Scientist: The target is ribonuclease Fl1 from Gibberella baccata: EASTCGSTPYSASQVRAAANAACQYYQSDDTAGSTTYPHTYNNYEGFDFAVNGPYQEFPIRTGGVYSGGSPGADRVIINTSCQYAGAITHTGASGNNFVGCSNST

The starting minibinder has 92 residues: ESNAEILARELKAFGKESKEKGLSVKEMHKAFVKFANKFVERMIKRDPSFHSSAFYDAIDNYIAKYGVTYFLNKLKNGEITDDDVLELMGLR

Computed backbone of the complex, before any changes:
């Protein structure tokens, strides 16, 4: 389940590692560093995910699994059963909105 | 009452409670995350168009800009301004 967010490609293993980290933080009732990630994603944009919510969003970065600091533009989305829903990004969207990342590029 | 006015009132109460409990920075950060999650839950019930991602992004950008210790001490000391509230709502 590789994804490309804007011009940034993420391998299937990068996506899986980010989603697993999000799940671990969520299940431990914790967040990465001094941040609010992961937290509820209310799907304001109306993405048609294959898995049902509620959802959690968590940053995905090229330099390793997100552990704090600037979240960047890119997110993985899991549901509260730790199923992977998809990847979304601010890149190419207006303001604080998201667009979907491309799968398997 | 606007979402910003609700946030301002609830942040003041959260800061006062945290000071009275003598929470460490780490303890207060964890409590603040829970506060933020509950606030988002209430705002969505009140207004389904509430953009929760914008709110969380604004908080994390504020913390990245000024530091978590600065932010939490400002809350604890009752020093959060109207401008801070607007920034935390993503309205600045």

Where does it sit?

Colleague: Mostly against target loops. Binder helix 3 lies along target T35, T36, Y37 and H39 and reaches strand residues E57 and R75, while the preceding binder loop meets target Y44, N96 and N97. All structures and binding effects here are computed, not measured.

Scientist: Take S18A/H51N/D60T/D82E. Binder H51 touches target Y44, N96 and N97, D60 hydrogen-bonds to target T36, and the others lack steady contacts. Would the complex be more or less stable?

Colleague: About equally stable, by prediction, so the start remains the running best. N51 bonds to target N96's backbone, and T60 rests against target T35, Y37 and P71. These contacts may offset the lost hydrogen bonds.

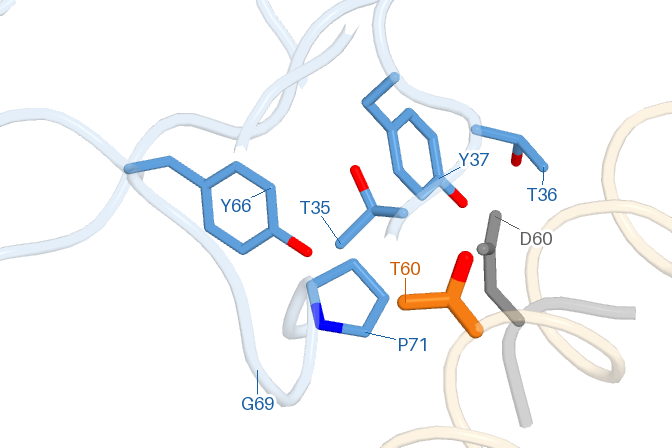
D60T near target T35, T36, Y37 and P71, with the old side chain gray, the new orange and target residues blue. Throughout, dashed lines are the polar contacts of just the one model drawn; the text counts only contacts that most of the models share.

Scientist: Binder H29 bonds to the backbone of target S34 and T35, and S49 grazes target Y44. Is H29F/S49K beneficial, detrimental or neutral?

Colleague: Predicted neutral, and not kept. F29 lies against the same residues, and K49 against target Y44. Ring contact may compensate for the missing hydrogen bonds.

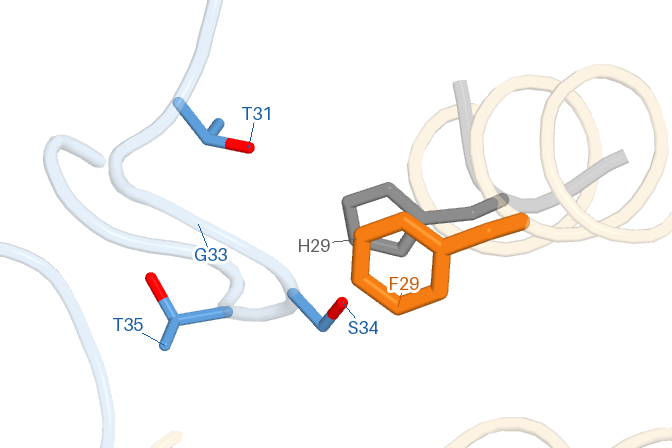
H29F beside target S34 and T35.

Scientist: Does H51N/S52Q/Y56R/V68I count as a gain-of-binding mutant? Besides H51, it replaces S52, which skims target T40 and N42, Y56, against target T36 and H39, and V68, against target S34.

Colleague: No, predicted binding falls sharply, and the binder cannot be placed reliably. H51N was tolerated earlier, so losing the Y56 ring is a plausible cause, but no replacement is isolated.

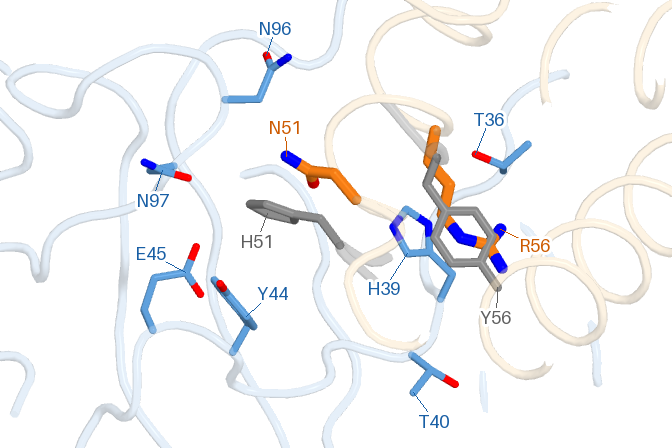
Y56R and H51N with target T36, H39, Y44 and N96.

Scientist: S49K/H51R changes both loop residues beside target Y44. Good idea or bad for binding?

Colleague: Good: predicted affinity rises, and this becomes the running best. R51 lies against target Y44 and hydrogen-bonds to it, while K49 has no lasting contact. Arginine's reach and hydrogen-bond donors probably suit this spot, though the gain belongs to the pair.

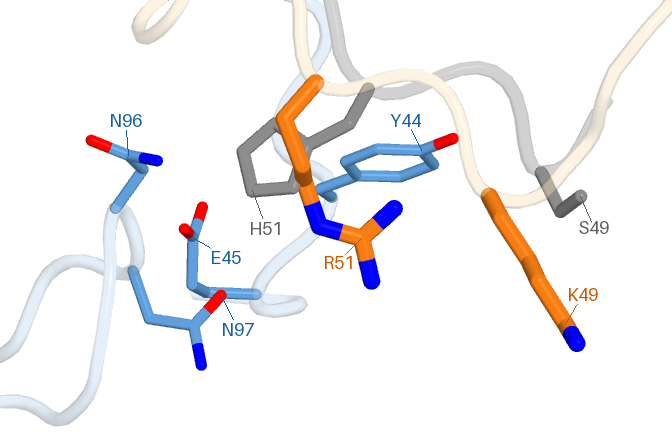
H51R and S49K near target Y44, E45, N96 and N97.

Scientist: Binder A8 and K38, in helices 1 and 2, have no steady target partners. Is binding enhanced by A8K/K38R?

Colleague: No, it is essentially unaltered in the prediction, so neither stays. The new side chains don't engage the target either, which may be why.

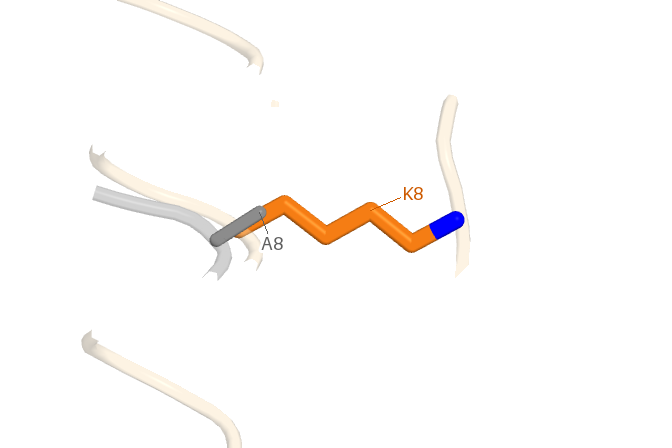
A8K, with no target residue close enough to draw.

Scientist: In the running best, S53 touches target F98, and T69 has no regular partner. Would S53T/T69V make the complex more or less stable?

Colleague: Less stable, as modelled. T53 keeps that contact and bonds to target E57, but binder V33 and I44 lose target T31 and N42. Threonine's extra methyl might shift the fit, although these mixed changes don't clearly explain the loss.

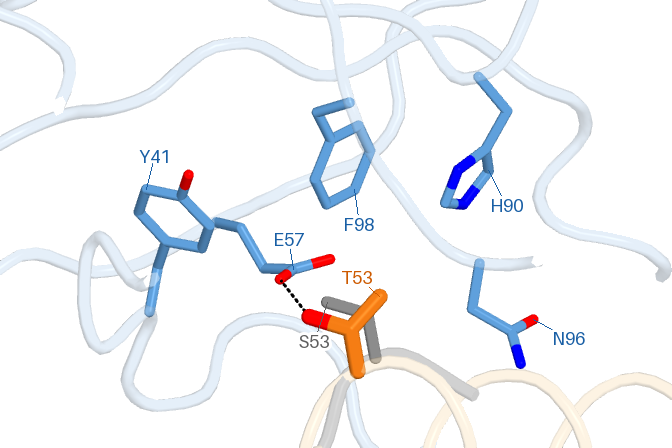
S53T among target Y41, E57, H90 and F98.

Scientist: Which label fits H29F/S53T/T69V: beneficial, detrimental or neutral? It repeats that pair and replaces the histidine bonded to target S34 and T35.

Colleague: Slightly beneficial, by prediction, and all three enter the running best. F29 rests on target S34 and T35, T53 meets target E57 and F98, and binder S52 gains bonds to the backbone of target T40 and N42. Only H29F separates this from the previous mutant, so it helps here. Since H29F/S49K was neutral, its value seems to depend on context.

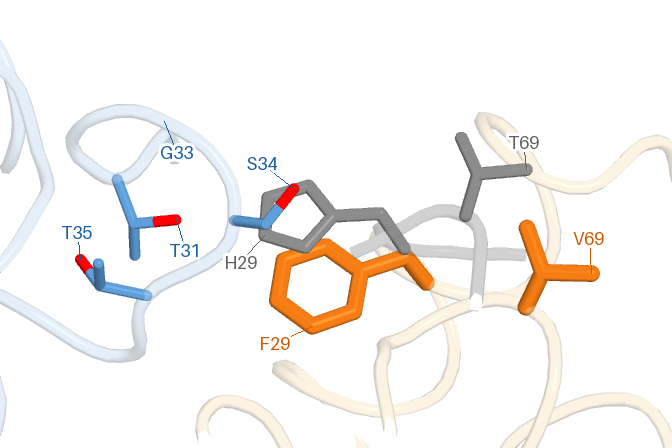
H29F and T69V with target T31, G33, S34 and T35.

Scientist: Should N3H/A8K/M28Q/D82S be considered a gain-of-binding mutant? None of the old residues holds onto the target.

Colleague: No, the expected effect is neutral, and it is set aside. The new residues also lack steady contacts, consistent with little change.

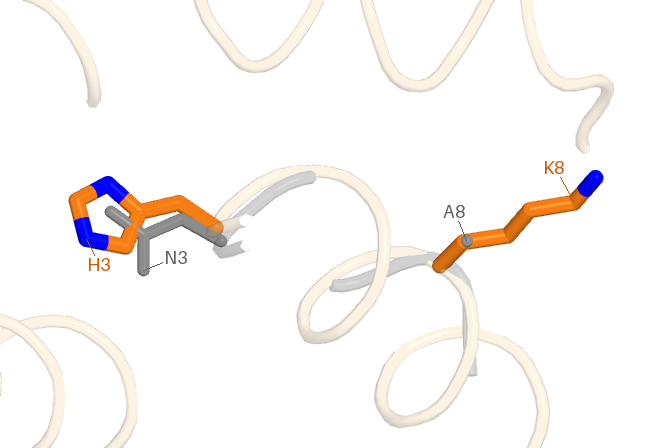
N3H and A8K, with no target residue within drawing range.

Scientist: Binder R51 now reaches target Y44, E45, N96 and N97, S52 bonds to target T40 and N42, and T53 to target E57. Is R51N/S52T/T53H a good or bad idea?

Colleague: Bad; predicted binding drops. T52 preserves serine's bonds, but N51 loses hold of the target, and H53 trades target E57 for Y41, E45 and N96. Losing arginine's salt bridge to E45, or adding bulk at 53, could be responsible.

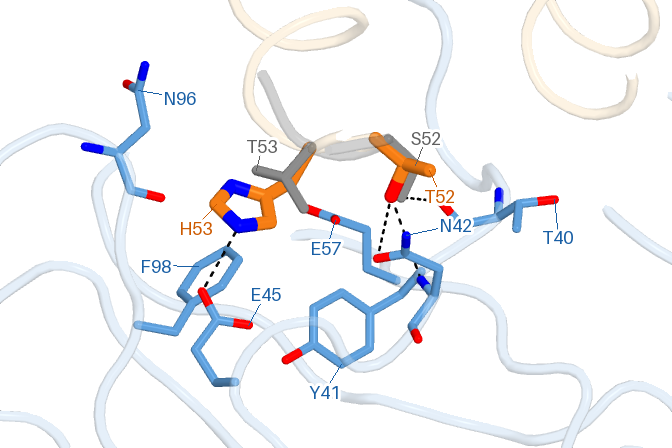
T53H and S52T near target T40, N42, E45, E57 and F98.

Scientist: Does P48I/R51Q/V68S enhance binding? Alongside that arginine, it replaces P48 and V68, which only brush target Y44 and S34, respectively.

Colleague: No, computed binding is greatly diminished. I48 and S68 remain marginal contacts, Q51 keeps only target Y44, and binder S52 loses its hydrogen bonds. Removing both a rigid proline and a positive charge may unsettle the loop.

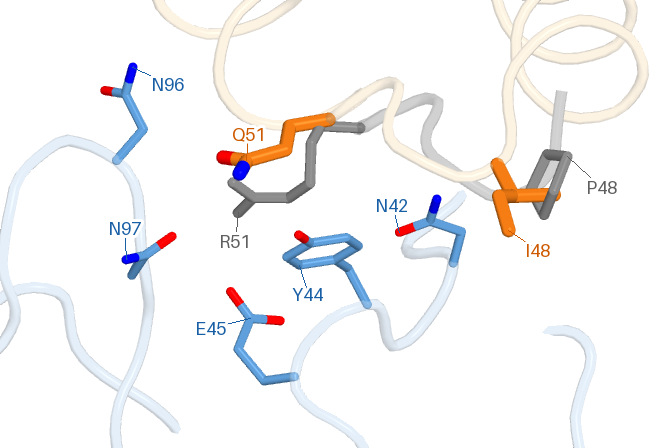
R51Q and P48I beside target N42, Y44 and E45.

Scientist: M28Q/A36V/K38R/D82S alters positions in helices 2 and 5 that lack steady target contacts. More stable complex, or less?

Colleague: More stable, by prediction, making this the running best. None of the new residues engages the target, though binder D60 gains contact with target T35. The contacts hardly explain it. Only A36V is absent from earlier neutral mutants, but the combination is also new, so valine cannot take sole credit.

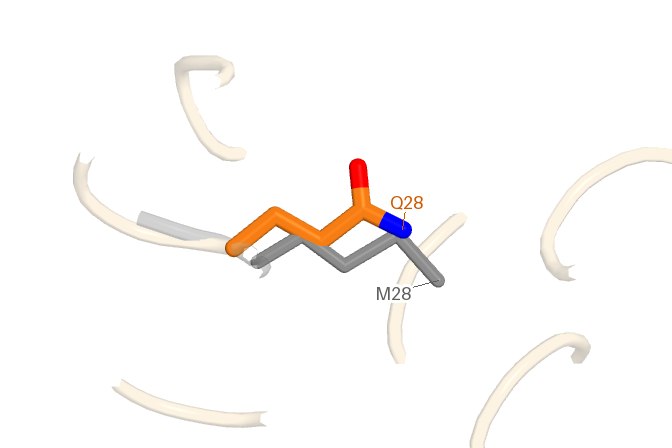
M28Q, with no target residue near enough to show.

Scientist: Binder R51 contacts target Y44 and N97, T53 contacts target E57 and F98, and L86 has no steady partner. Is R51N/T53H/L86K beneficial, detrimental or neutral?

Colleague: Strongly detrimental in the prediction. N51 scarcely reaches target N97, and H53 again bonds to target E45 and N96 instead of E57. Both mutants carrying this pair lose ground, which implicates it, though L86K might also disturb the binder's fold.

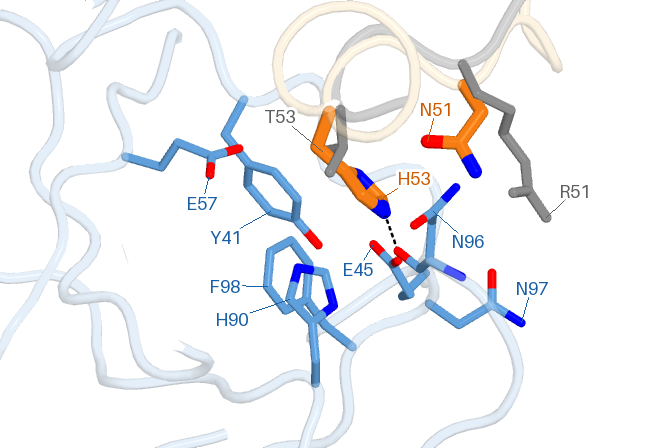
T53H and R51N with target E45, E57, N96, N97 and F98.

Scientist: Binder I44 leans on target N42, while R38 has no lasting contact. Is R38N/I44K a gain-of-binding mutant?

Colleague: No, it shows a large predicted loss. N38 stays unengaged, and K44 adds a hydrogen bond to target N42, but binder R51, T53 and D57 lose contacts with target Y44, E57 and N96, respectively. A charge replacing a hydrophobic side chain may disrupt the surrounding fit.

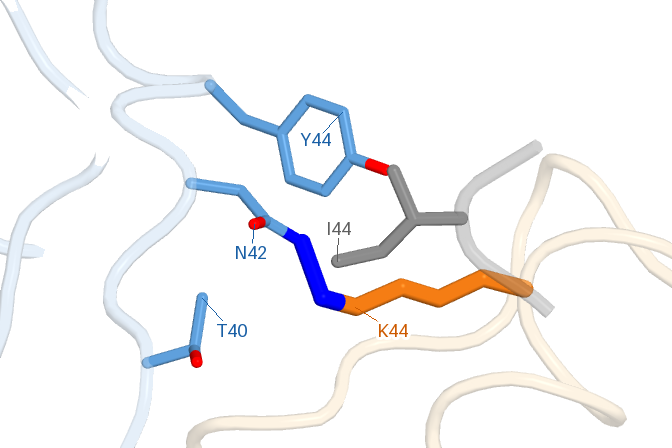
I44K near target T40, N42 and Y44.

Scientist: What about F29S/T53M/Y56L/D60F, good idea or bad? F29, Y56 and D60 cover target S34, T35, T36 and H39, and T53 bonds to target E57.

Colleague: Bad; expected binding drops steeply, and no trustworthy arrangement emerges. Removing two aromatic contacts and two hydrogen-bonding side chains probably costs too much, but their shares can't be separated.

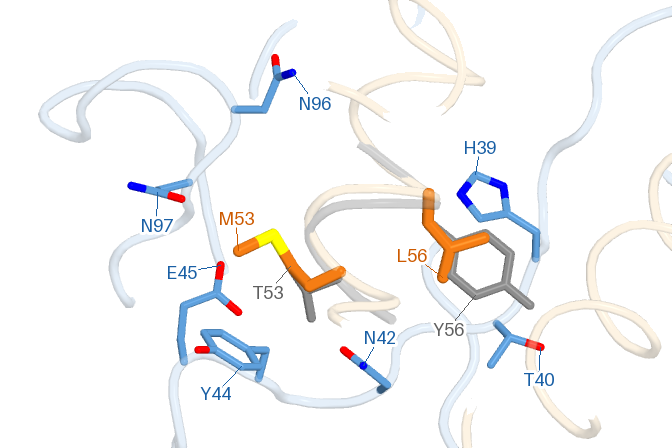
T53M and Y56L, with the old binder laid onto the new pose, near target H39, T40, N42 and Y44.

Scientist: R51H/T53S restores the starting residues where arginine meets target Y44 and N97, and threonine meets target E57 and F98. Is binding enhanced?

Colleague: No, predicted binding is about the same, so the running best stands. S53 keeps the bond to target E57, H51 touches target Y44 and N96, and the backbone of binder residues 48 to 51 bonds to Y44. The loop seems to have another way to hold that tyrosine.

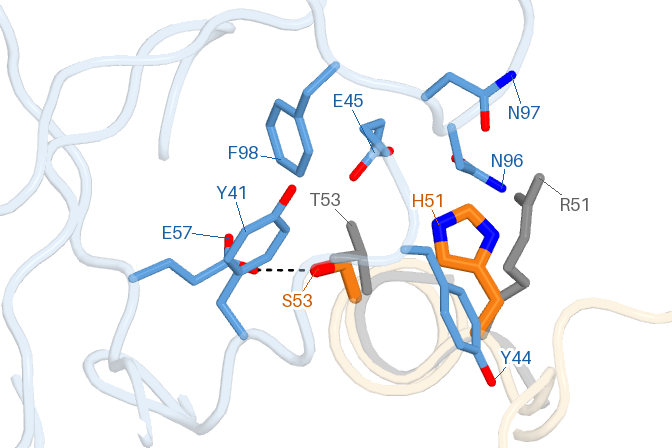
R51H and T53S among target Y44, E57, N96 and F98.

Scientist: Which design is best overall?

Colleague: The one carrying M28Q/H29F/A36V/K38R/S49K/H51R/S53T/T69V/D82S. It is predicted to bind far better than the start, with a confidently modelled interface.

Its sequence is: ESNAEILARELKAFGKESKEKGLSVKEQFKAFVKFVNRFVERMIKRDPKFRSTAFYDAIDNYIAKYGVVYFLNKLKNGEITSDDVLELMGLR

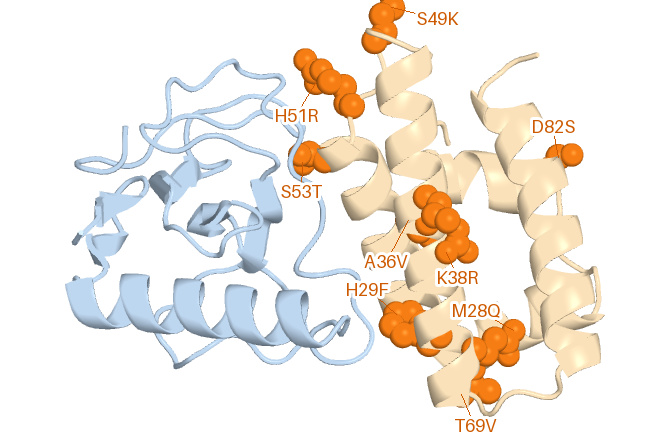
The whole final complex, with the target pale blue, the binder pale orange and side chains differing from the start as orange spheres.

Scientist: So what does this target want from a binder?

Colleague: The predictions favor a helix 3 rich in small hydrogen-bonding side chains: S52 for target N42, threonine or serine at 53 for target E57, D57 for target Y37 and N96, and D60 for target T36. Around these, the favored design sets aromatic F29 against target S34 and T35, aromatic Y56 against target T36 and H39, and hydrophobic I44 against target N42. Arginine or histidine at 51 holds target Y44, while binder K30 and K34 form salt bridges with target D30 and D29.

The predictions disfavor mutants with bulky residues at 53, lysine at 44, no ring at 56, or P48 and R51 replaced together. Each warning comes from combined replacements, so the blame on any single residue remains an inference.